Reading the interface of an antibody against a D-Ala-D-Ala carboxypeptidase family metallohydrolase

A tyrosine on one of the target's strands offers an antibody both an aromatic ring to lean on and a hydroxyl for hydrogen bonding. The target is a D-Ala-D-Ala carboxypeptidase family metallohydrolase from Acetobacterium, possibly a single domain of it, and the binder is an antibody Fv. Nothing here is measured: all structures and binding effects are computational predictions.

Target: MGPLTENRLFREQLSVISMDGDGATPHFTKGKFACDCQGAYCDGFPGAMDLWLMLKLEALRNALDSLVIITSGLRCEIRNGEVGGIPRSKHRIGQAADLYAPGIDIERVASIAESLGLTTILYQEQGFVHCEV

Starting antibody: VH: EVQLQESGPSLVKPSQTLSLTCSVTGDSVSKDAVSWIRKFPGNKLEYMGYIYDSGHTNYHPSLKSRISITRDTSKNQYYLQLNSVTTEDTATYYCASIDDMVWGAGTTVTVSS VL: DIVLTQSPATLSVTPGDSVSLSCRASQSYNMILHWYQQKSHESPRLLIKYTTNRVSGIPSRFSGSGSGTDFTLSINSVETEDFGMYFCQQESGNIFTFGGGTKLEIK

Predicted starting complex, target first:
Amino acid sequence: MGPLTENRLFREQLSVISMDGDGATPHFTKGKFACDCQGAYCDGFPGAMDLWLMLKLEALRNALDSLVIITSGLRCEIRNGEVGGIPRSKHRIGQAADLYAPGIDIERVASIAESLGLTTILYQEQGFVHCEV
Amino acid sequence: EVQLQESGPSLVKPSQTLSLTCSVTGDSVSKDAVSWIRKFPGNKLEYMGYIYDSGHTNYHPSLKSRISITRDTSKNQYYLQLNSVTTEDTATYYCASIDDMVWGAGTTVTVSS
Amino acid sequence: DIVLTQSPATLSVTPGDSVSLSCRASQSYNMILHWYQQKSHESPRLLIKYTTNRVSGIPSRFSGSGSGTDFTLSINSVETEDFGMYFCQQESGNIFTFGGGTKLEIK
Repeated sequence: MGPLTENRLFREQLSVISMDGDGATPHFTKGKFACDCQGAYCDGFPGAMDLWLMLKLEALRNALDSLVIITSGLRCEIRNGEVGGIPRSKHRIGQAADLYAPGIDIERVASIAESLGLTTILYQEQGFVHCEV
Repeated sequence: EVQLQESGPSLVKPSQTLSLTCSVTGDSVSKDAVSWIRKFPGNKLEYMGYIYDSGHTNYHPSLKSRISITRDTSKNQYYLQLNSVTTEDTATYYCASIDDMVWGAGTTVTVSS
Repeated sequence: DIVLTQSPATLSVTPGDSVSLSCRASQSYNMILHWYQQKSHESPRLLIKYTTNRVSGIPSRFSGSGSGTDFTLSINSVETEDFGMYFCQQESGNIFTFGGGTKLEIK
């Protein structure tokens, strides 16, 4: 599969994804991205998830054809500081998500995510991929 | 808030099929994945397998020949079948939501003649 | 599948002692690992997710750490309600697995 073939598949995958009024996709509801402060500093939704990110995450899930688990989505300011996030982390504005797919190497997850237009950072010791737009 | 409740027989005879139901209630029924876990009398836990929204399943290799996990989304129910049981299948069986990380209360099944 | 080996199998302590429970994985990288507590006649209770993240409502005396193949649950100043079984669990493989457990009991 060359880069041009991947770009065609990318467009085809996005064209069939439906979203609801909150920007949720079939596999990624709003609640999966709630701030992990667990109510300590915010109501879970200090902002909204970026719609472009949500479409690409759904496309990633469909391309992997496997369970994809969000380990971190939105972060309020205090929670972002607790986990060592930079002050302008894209998690604070819903433009990033950390994730993994059980049974699939994070290098392969990142490779497919990048073919869909996501920027990735591998956290190999922690076992997840940071994906952002 | 998601709640899970297991139901089914508490006694099954050897060589028969163990059939259990997990009923899921509460806010936003879990859509992604429901799993079955069991705890043996010696306090060992075994992750039996899970089913996710497309109907795909992943099973523990030791159980693959005799386990079946299915669902009925219209009833928000998930089902475990374990064929050809022996006394070694005596355990407390739990269902759990993977995304919510919530477990049911468990149901104890004894396999005995 | 990924094998998790917990040690010791039983840990006898006096309330007030500080303890460490070990979980060793057969795979050295990319480990999604959680810790559960289970008391008699209860469902497992999630303590720590993703190696270090304490779940809301879990006392600060519990902490998780680890890297590579070696993961640790630490309990500072054990309290009487802490006695019970402790399990590590991984979600990195296609099939999730539990460690064999550590029983924390009163000396």

Numbering runs sequentially along each chain, without an antibody numbering scheme. Antibody residues carry VH or VL, and unprefixed residues belong to the target.

That tyrosine is Y100. In the starting design, VL I32, VL Y50 and VL E91 gather around it, while VH covers L67 and pairs acidic side chains with K32 and R61. Each variant is built on the running best, initially this design, and compared with it.

1. The first variant is VH I98R + VL Y29S + VL G93K + VL F96I. VH I98 in CDR-H3 rests on L67 and VL F96 in CDR-L3 on P102, while VL Y29 grazes Q124 and VL G93 grazes P102 and G103. In this variant, predicted recognition of the target is far poorer, and the starting design stays. No reliable pose emerges. A charged arginine against leucine and the loss of a ring against proline are plausible costs, but the edits cannot be separated.

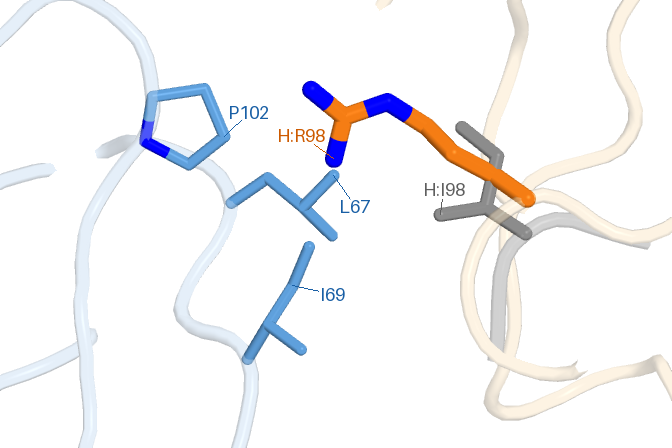
VH I98R, overlaid on the earlier design's pose near L67, I69 and P102, with the old side chain gray, the new one orange and target residues blue. Dashes in these pictures mark polar contacts in a single prediction; only those that persist from model to model count as bonds in the text.

2. Next comes VH K31N + VL N94Y. VH K31 in CDR-H1 has no lasting contact, and VL N94 in CDR-L3 lies against G103. The predicted effect on binding is favorable, and the pair is carried forward. VL Y94 covers P102 as well as G103, VH N31 remains free, and VH S30 settles against T29. A broad ring probably suits this proline and glycine loop, though the tyrosine is not tested alone.

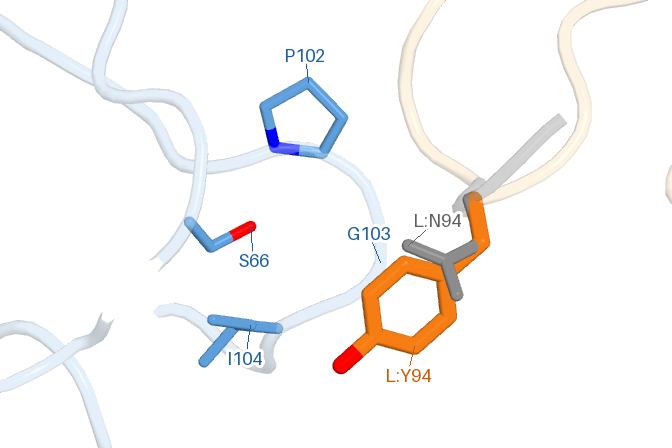
VL N94Y beside S66, P102, G103 and I104.

3. In VH V29I + VH D32N + VH D99E + VL V55M, two acidic residues change: VH D32 forms salt bridges with K32 and R61, and VH D99 meets K32 through packing and a salt bridge. VH V29 has no stable contact, and VL V55 brushes Q38. With these edits, the antibody's modelled hold tightens, making this the running best. VH I29 lies on G31 and hydrogen bonds to T29 through its backbone, VH E99 keeps the K32 contacts, and VL M55 still only brushes Q38. VH N32 disengages, VH S30 leaves T29, and VH A33 and VH I98 loosen from L67. The contacts do not clearly explain the gain, but they suggest the charge at VH 32 is dispensable.

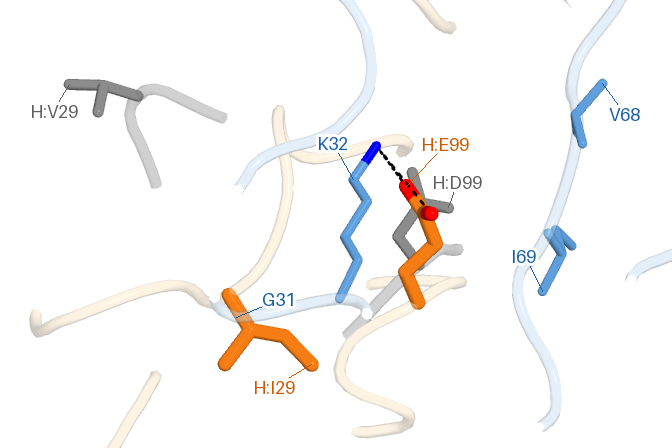
VH D99E and VH V29I with G31, K32, V68 and I69.

4. VH I29W + VH S30D + VL Y50F + VL E91F alters both chains. VH I29 contacts T29 and G31, and VH S30 skims K32. VL Y50 in CDR-L2 presses on T71 and Y100, and VL E91 in CDR-L3 both packs against Y100 and hydrogen bonds to it. The predicted interaction suffers greatly, and the edits are dropped. VL F50 sits on I69 and T71, while VL F91 lies on I69 and bonds to Y100 only through its backbone. Neither packs on Y100, and the new VH residues hardly reach the target. Disrupting the fit around Y100 is a likely cost.

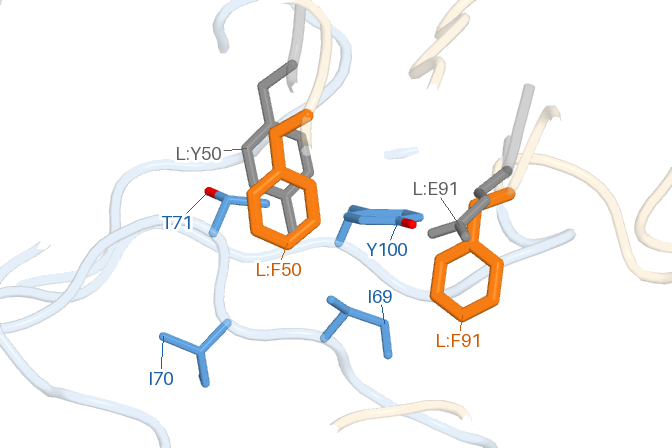
VL Y50F and VL E91F with I69, I70, T71 and Y100.

5. The next pair is VL N53T + VL Y94H. VL N53 in CDR-L2 lies just within reach of D36 and R79, and VL Y94 rests on G103. Benchmarked against the running best, the variant ranks about equally for predicted binding and is not adopted. VL T53 hydrogen bonds to R79, and VL H94 stays on G103 while bonding to its backbone. Extra hydrogen bonds may earn little when they merely replace bonds to water.

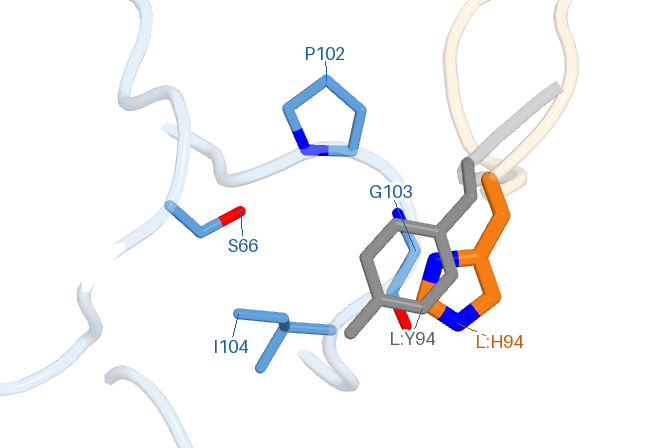
VL Y94H near S66, P102, G103 and I104.

6. VH E99Y + VL S56Y + VL S92K + VL Y94H follows. VH E99 pairs with K32, VL S56 lies on Q38 with a backbone hydrogen bond, VL S92 bonds backbone to backbone with G103, and VL Y94 covers G103. Under these edits, predicted binding is worse, so the running best stands. VH Y99 packs on K32 and L67 but cannot form a salt bridge, and VH I29 loses T29 and G31. The VL backbone bonds survive, VL Y56 adds A40, and VL H94 behaves as before. Leaving K32 without its acidic partner may outweigh the added packing.

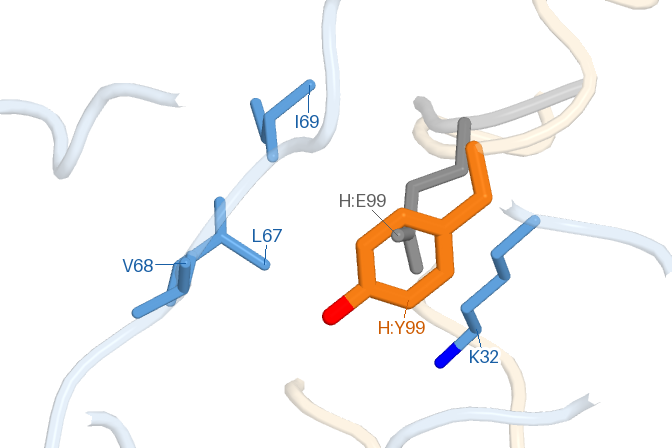
VH E99Y among K32, L67, V68 and I69.

7. VH I29H + VH S30T + VL K49Y + VL F96Y replaces the VH residues beside T29, G31 and K32, the framework lysine that forms a salt bridge with D36, and the phenylalanine on P102. Recognition of the target is predicted to be much poorer, and nothing is kept. The complex cannot be placed with confidence. Losing the D36 charge pair or adding a hydroxyl near P102 could contribute, but neither is isolated.

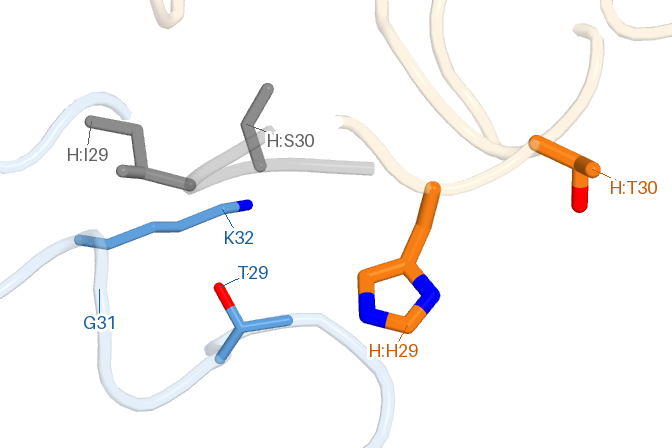
VH I29H and VH S30T, overlaid on the earlier design's pose by T29, G31 and K32.

8. VH I29L + VH D53W changes the isoleucine at T29 and G31 and the CDR-H2 aspartate that forms a salt bridge with R61. The computed effect is unfavorable for binding, and the pair is set aside. VH L29 preserves the old contacts and adds a backbone bond with K32, whereas VH W53 lies on H27 and gives up R61. The lost charge pair on the target's helix is the likelier cause.

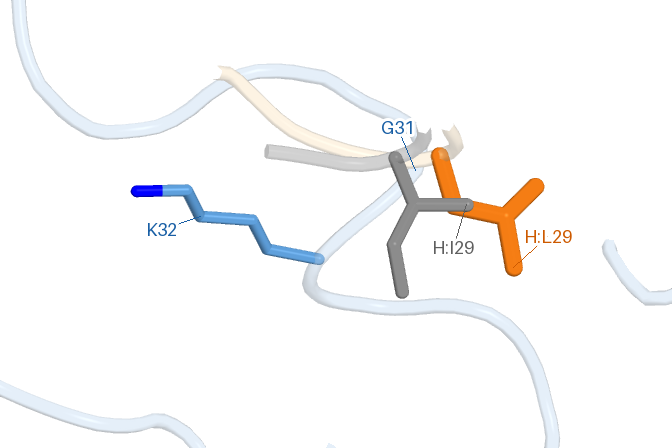
VH I29L next to G31 and K32.

9. Now consider VH H56K + VH I98V + VL N30G + VL M31A. VH H56 in CDR-H2 has no persistent contact, and VH I98 grazes L67 and I69. In CDR-L1, VL N30 rests on I106 and bonds backbone to backbone with Q124, while VL M31 skims E125, Q126 and G127. With these edits, the predicted hold tightens, and the variant becomes the running best. VH K56 forms a salt bridge with D65, and VL G30 keeps the Q124 bond, which needs no side chain. VH V98 and VL A31 make only glancing contact, and VH N31 engages H27 as VH I29 releases T29 and G31. The new charge pair and a less crowded CDR-L1 may both help.

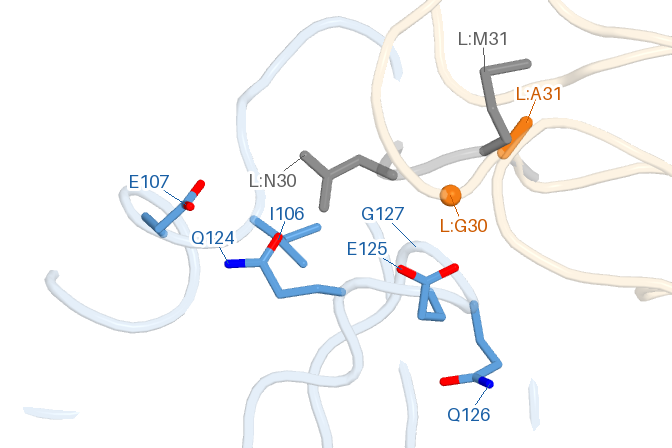
VL N30G and VL M31A facing I106, E107, Q124, E125, Q126 and G127.

10. VH Y50M + VH Y52R + VH D53W + VL R54F centers on CDR-H2. VH Y50 covers L67, VH Y52 covers S66 and L67, VH D53 pairs with R61, and the backbone of VL R54 bonds to Q38. The modelled interaction suffers severely, leaving the running best in place. With no dependable pose, the reason is a guess: the rings over L67 vanish, and an arginine arrives near R61 just as its acidic partner leaves.

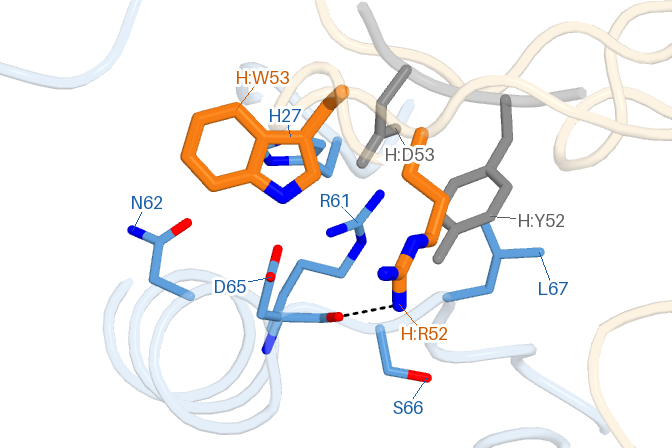
VH D53W and VH Y52R around H27, R61, N62, D65, S66 and L67.

11. In VH Y52P + VL I32L + VL N53K + VL G93H, the outgoing residues are VH Y52 on S66 and L67, VL I32 on Y100, VL N53 hydrogen bonded to Q38, and VL G93 at the fringe of P102 and G103. Against the running best, the variant ranks far lower for predicted binding and is discarded. VL L32 packs on Y100 and G127, VL K53 forms a salt bridge with D36, and VL H93 bonds to G103 and D105. However, VH P52 has no lasting contact, VH N31 loses its bond to H27, and VL G68 detaches from E125. Proline removes a ring and may distort CDR-H2, a cost the gains apparently cannot offset.

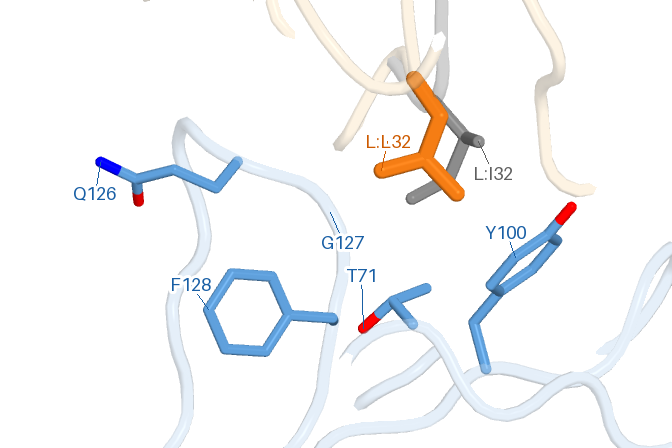
VL I32L with T71, Y100, Q126, G127 and F128.

12. VH Y50H + VL G30L + VL S56D + VL S92H touches the tyrosine on L67 and the small VL residues whose backbones bond to Q124, Q38 and G103, respectively. Under these edits, computed binding is far worse, and the running best is retained. No trustworthy pose is found. Since VL 56 and VL 92 kept their backbone bonds with large side chains earlier, a more polar ring on L67 or crowding at VL 30 seem likelier explanations, as does the new charge at VL 56.

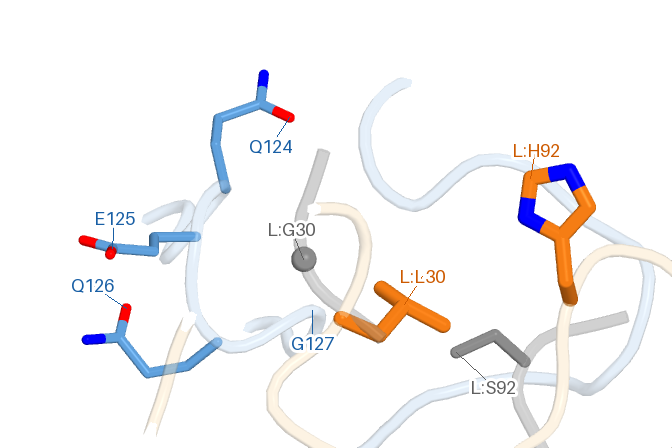
VL G30L and VL S92H, with Q124, E125, Q126 and G127 drawn.

13. VL Y29N + VL Y50S exchanges two tyrosines, the first just brushing D105 and Q124 and the second seated on T71 and Y100. In this variant, predicted recognition is far poorer, and neither edit is kept. VL N29 loses touch, VL S50 only grazes T71, and the bonds from VL G30 to Q124 and VH N31 to H27 disappear. Serine is probably too small to cover the strand surface, although VL Y29 may also support its own loop.

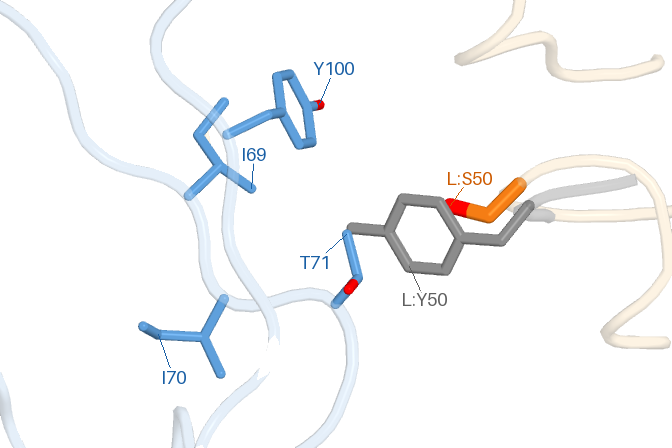
VL Y50S opposite I69, I70, T71 and Y100.

14. VH D53K + VL Y29F + VL Y50S + VL G93S changes the partner of R61, the ring on T71 and Y100, and the residues that lightly touch D105 and Q124 (VL Y29) and P102 and G103 (VL G93). The predicted effect on binding is strongly unfavorable, so the running best remains. The pose is too uncertain to read. Lysine would be expected to repel R61, and serine again removes the ring from Y100.

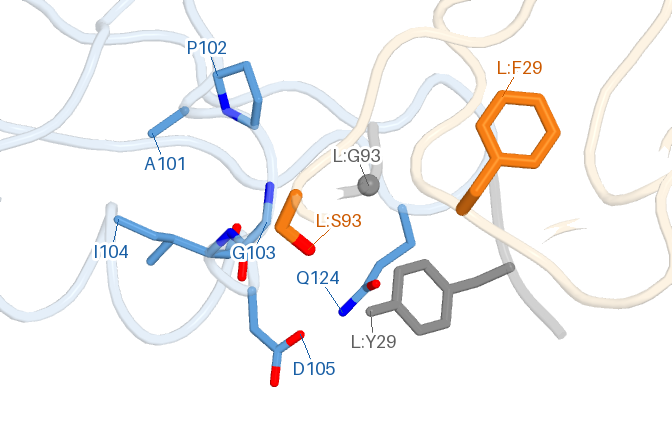
VL G93S and VL Y29F, overlaid on the earlier design's pose by A101, P102, G103, I104, D105 and Q124.

The overall best is variant 9, which has a confidently modelled interface and is predicted to bind far better than the start. It carries VH V29I + VH K31N + VH D32N + VH H56K + VH I98V + VH D99E + VL N30G + VL M31A + VL V55M + VL N94Y.

Final antibody: VH: EVQLQESGPSLVKPSQTLSLTCSVTGDSISNNAVSWIRKFPGNKLEYMGYIYDSGKTNYHPSLKSRISITRDTSKNQYYLQLNSVTTEDTATYYCASVEDMVWGAGTTVTVSS VL: DIVLTQSPATLSVTPGDSVSLSCRASQSYGAILHWYQQKSHESPRLLIKYTTNRMSGIPSRFSGSGSGTDFTLSINSVETEDFGMYFCQQESGYIFTFGGGTKLEIK

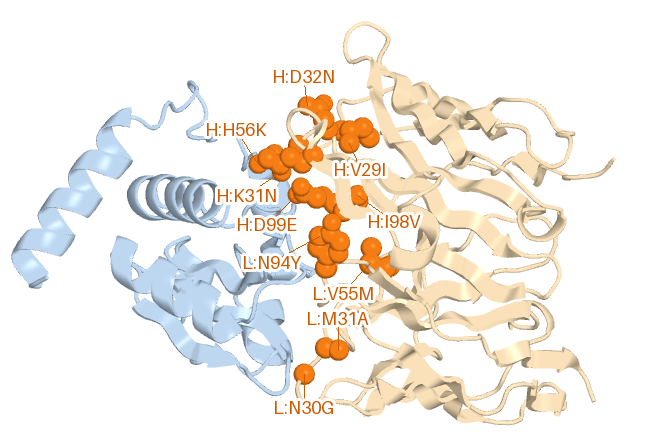
The whole final complex, with the target pale blue, the antibody pale orange and side chains that differ from the start as orange spheres.

For this target, the predictions favor aromatic cover over its exposed ring and nonpolar patches: tyrosine at VL 50 on T71 and Y100, tyrosines at VH 50 and VH 52 over L67, and phenylalanine at VL 96 on P102. Y100 also takes an aliphatic neighbor at VL 32 and a hydrogen-bonding glutamate at VL 91, while tyrosine or histidine appears acceptable at VL 94. They favor complementary charges, with acids at VH 53 for R61 and VH 99 for K32, and lysine at VH 56 for D65. Small residues at VL 30 and VL 31 suit the loop around Q124, and the backbone bonds to Q124, E125, G103 and Q38 appear worth preserving.

The predictions disfavor removing those rings, neutralizing or reversing those acids, and putting proline at VH 52. Extra peripheral contacts do not appear to repay such losses. Because every variant combines edits, these preferences for individual positions remain inferences.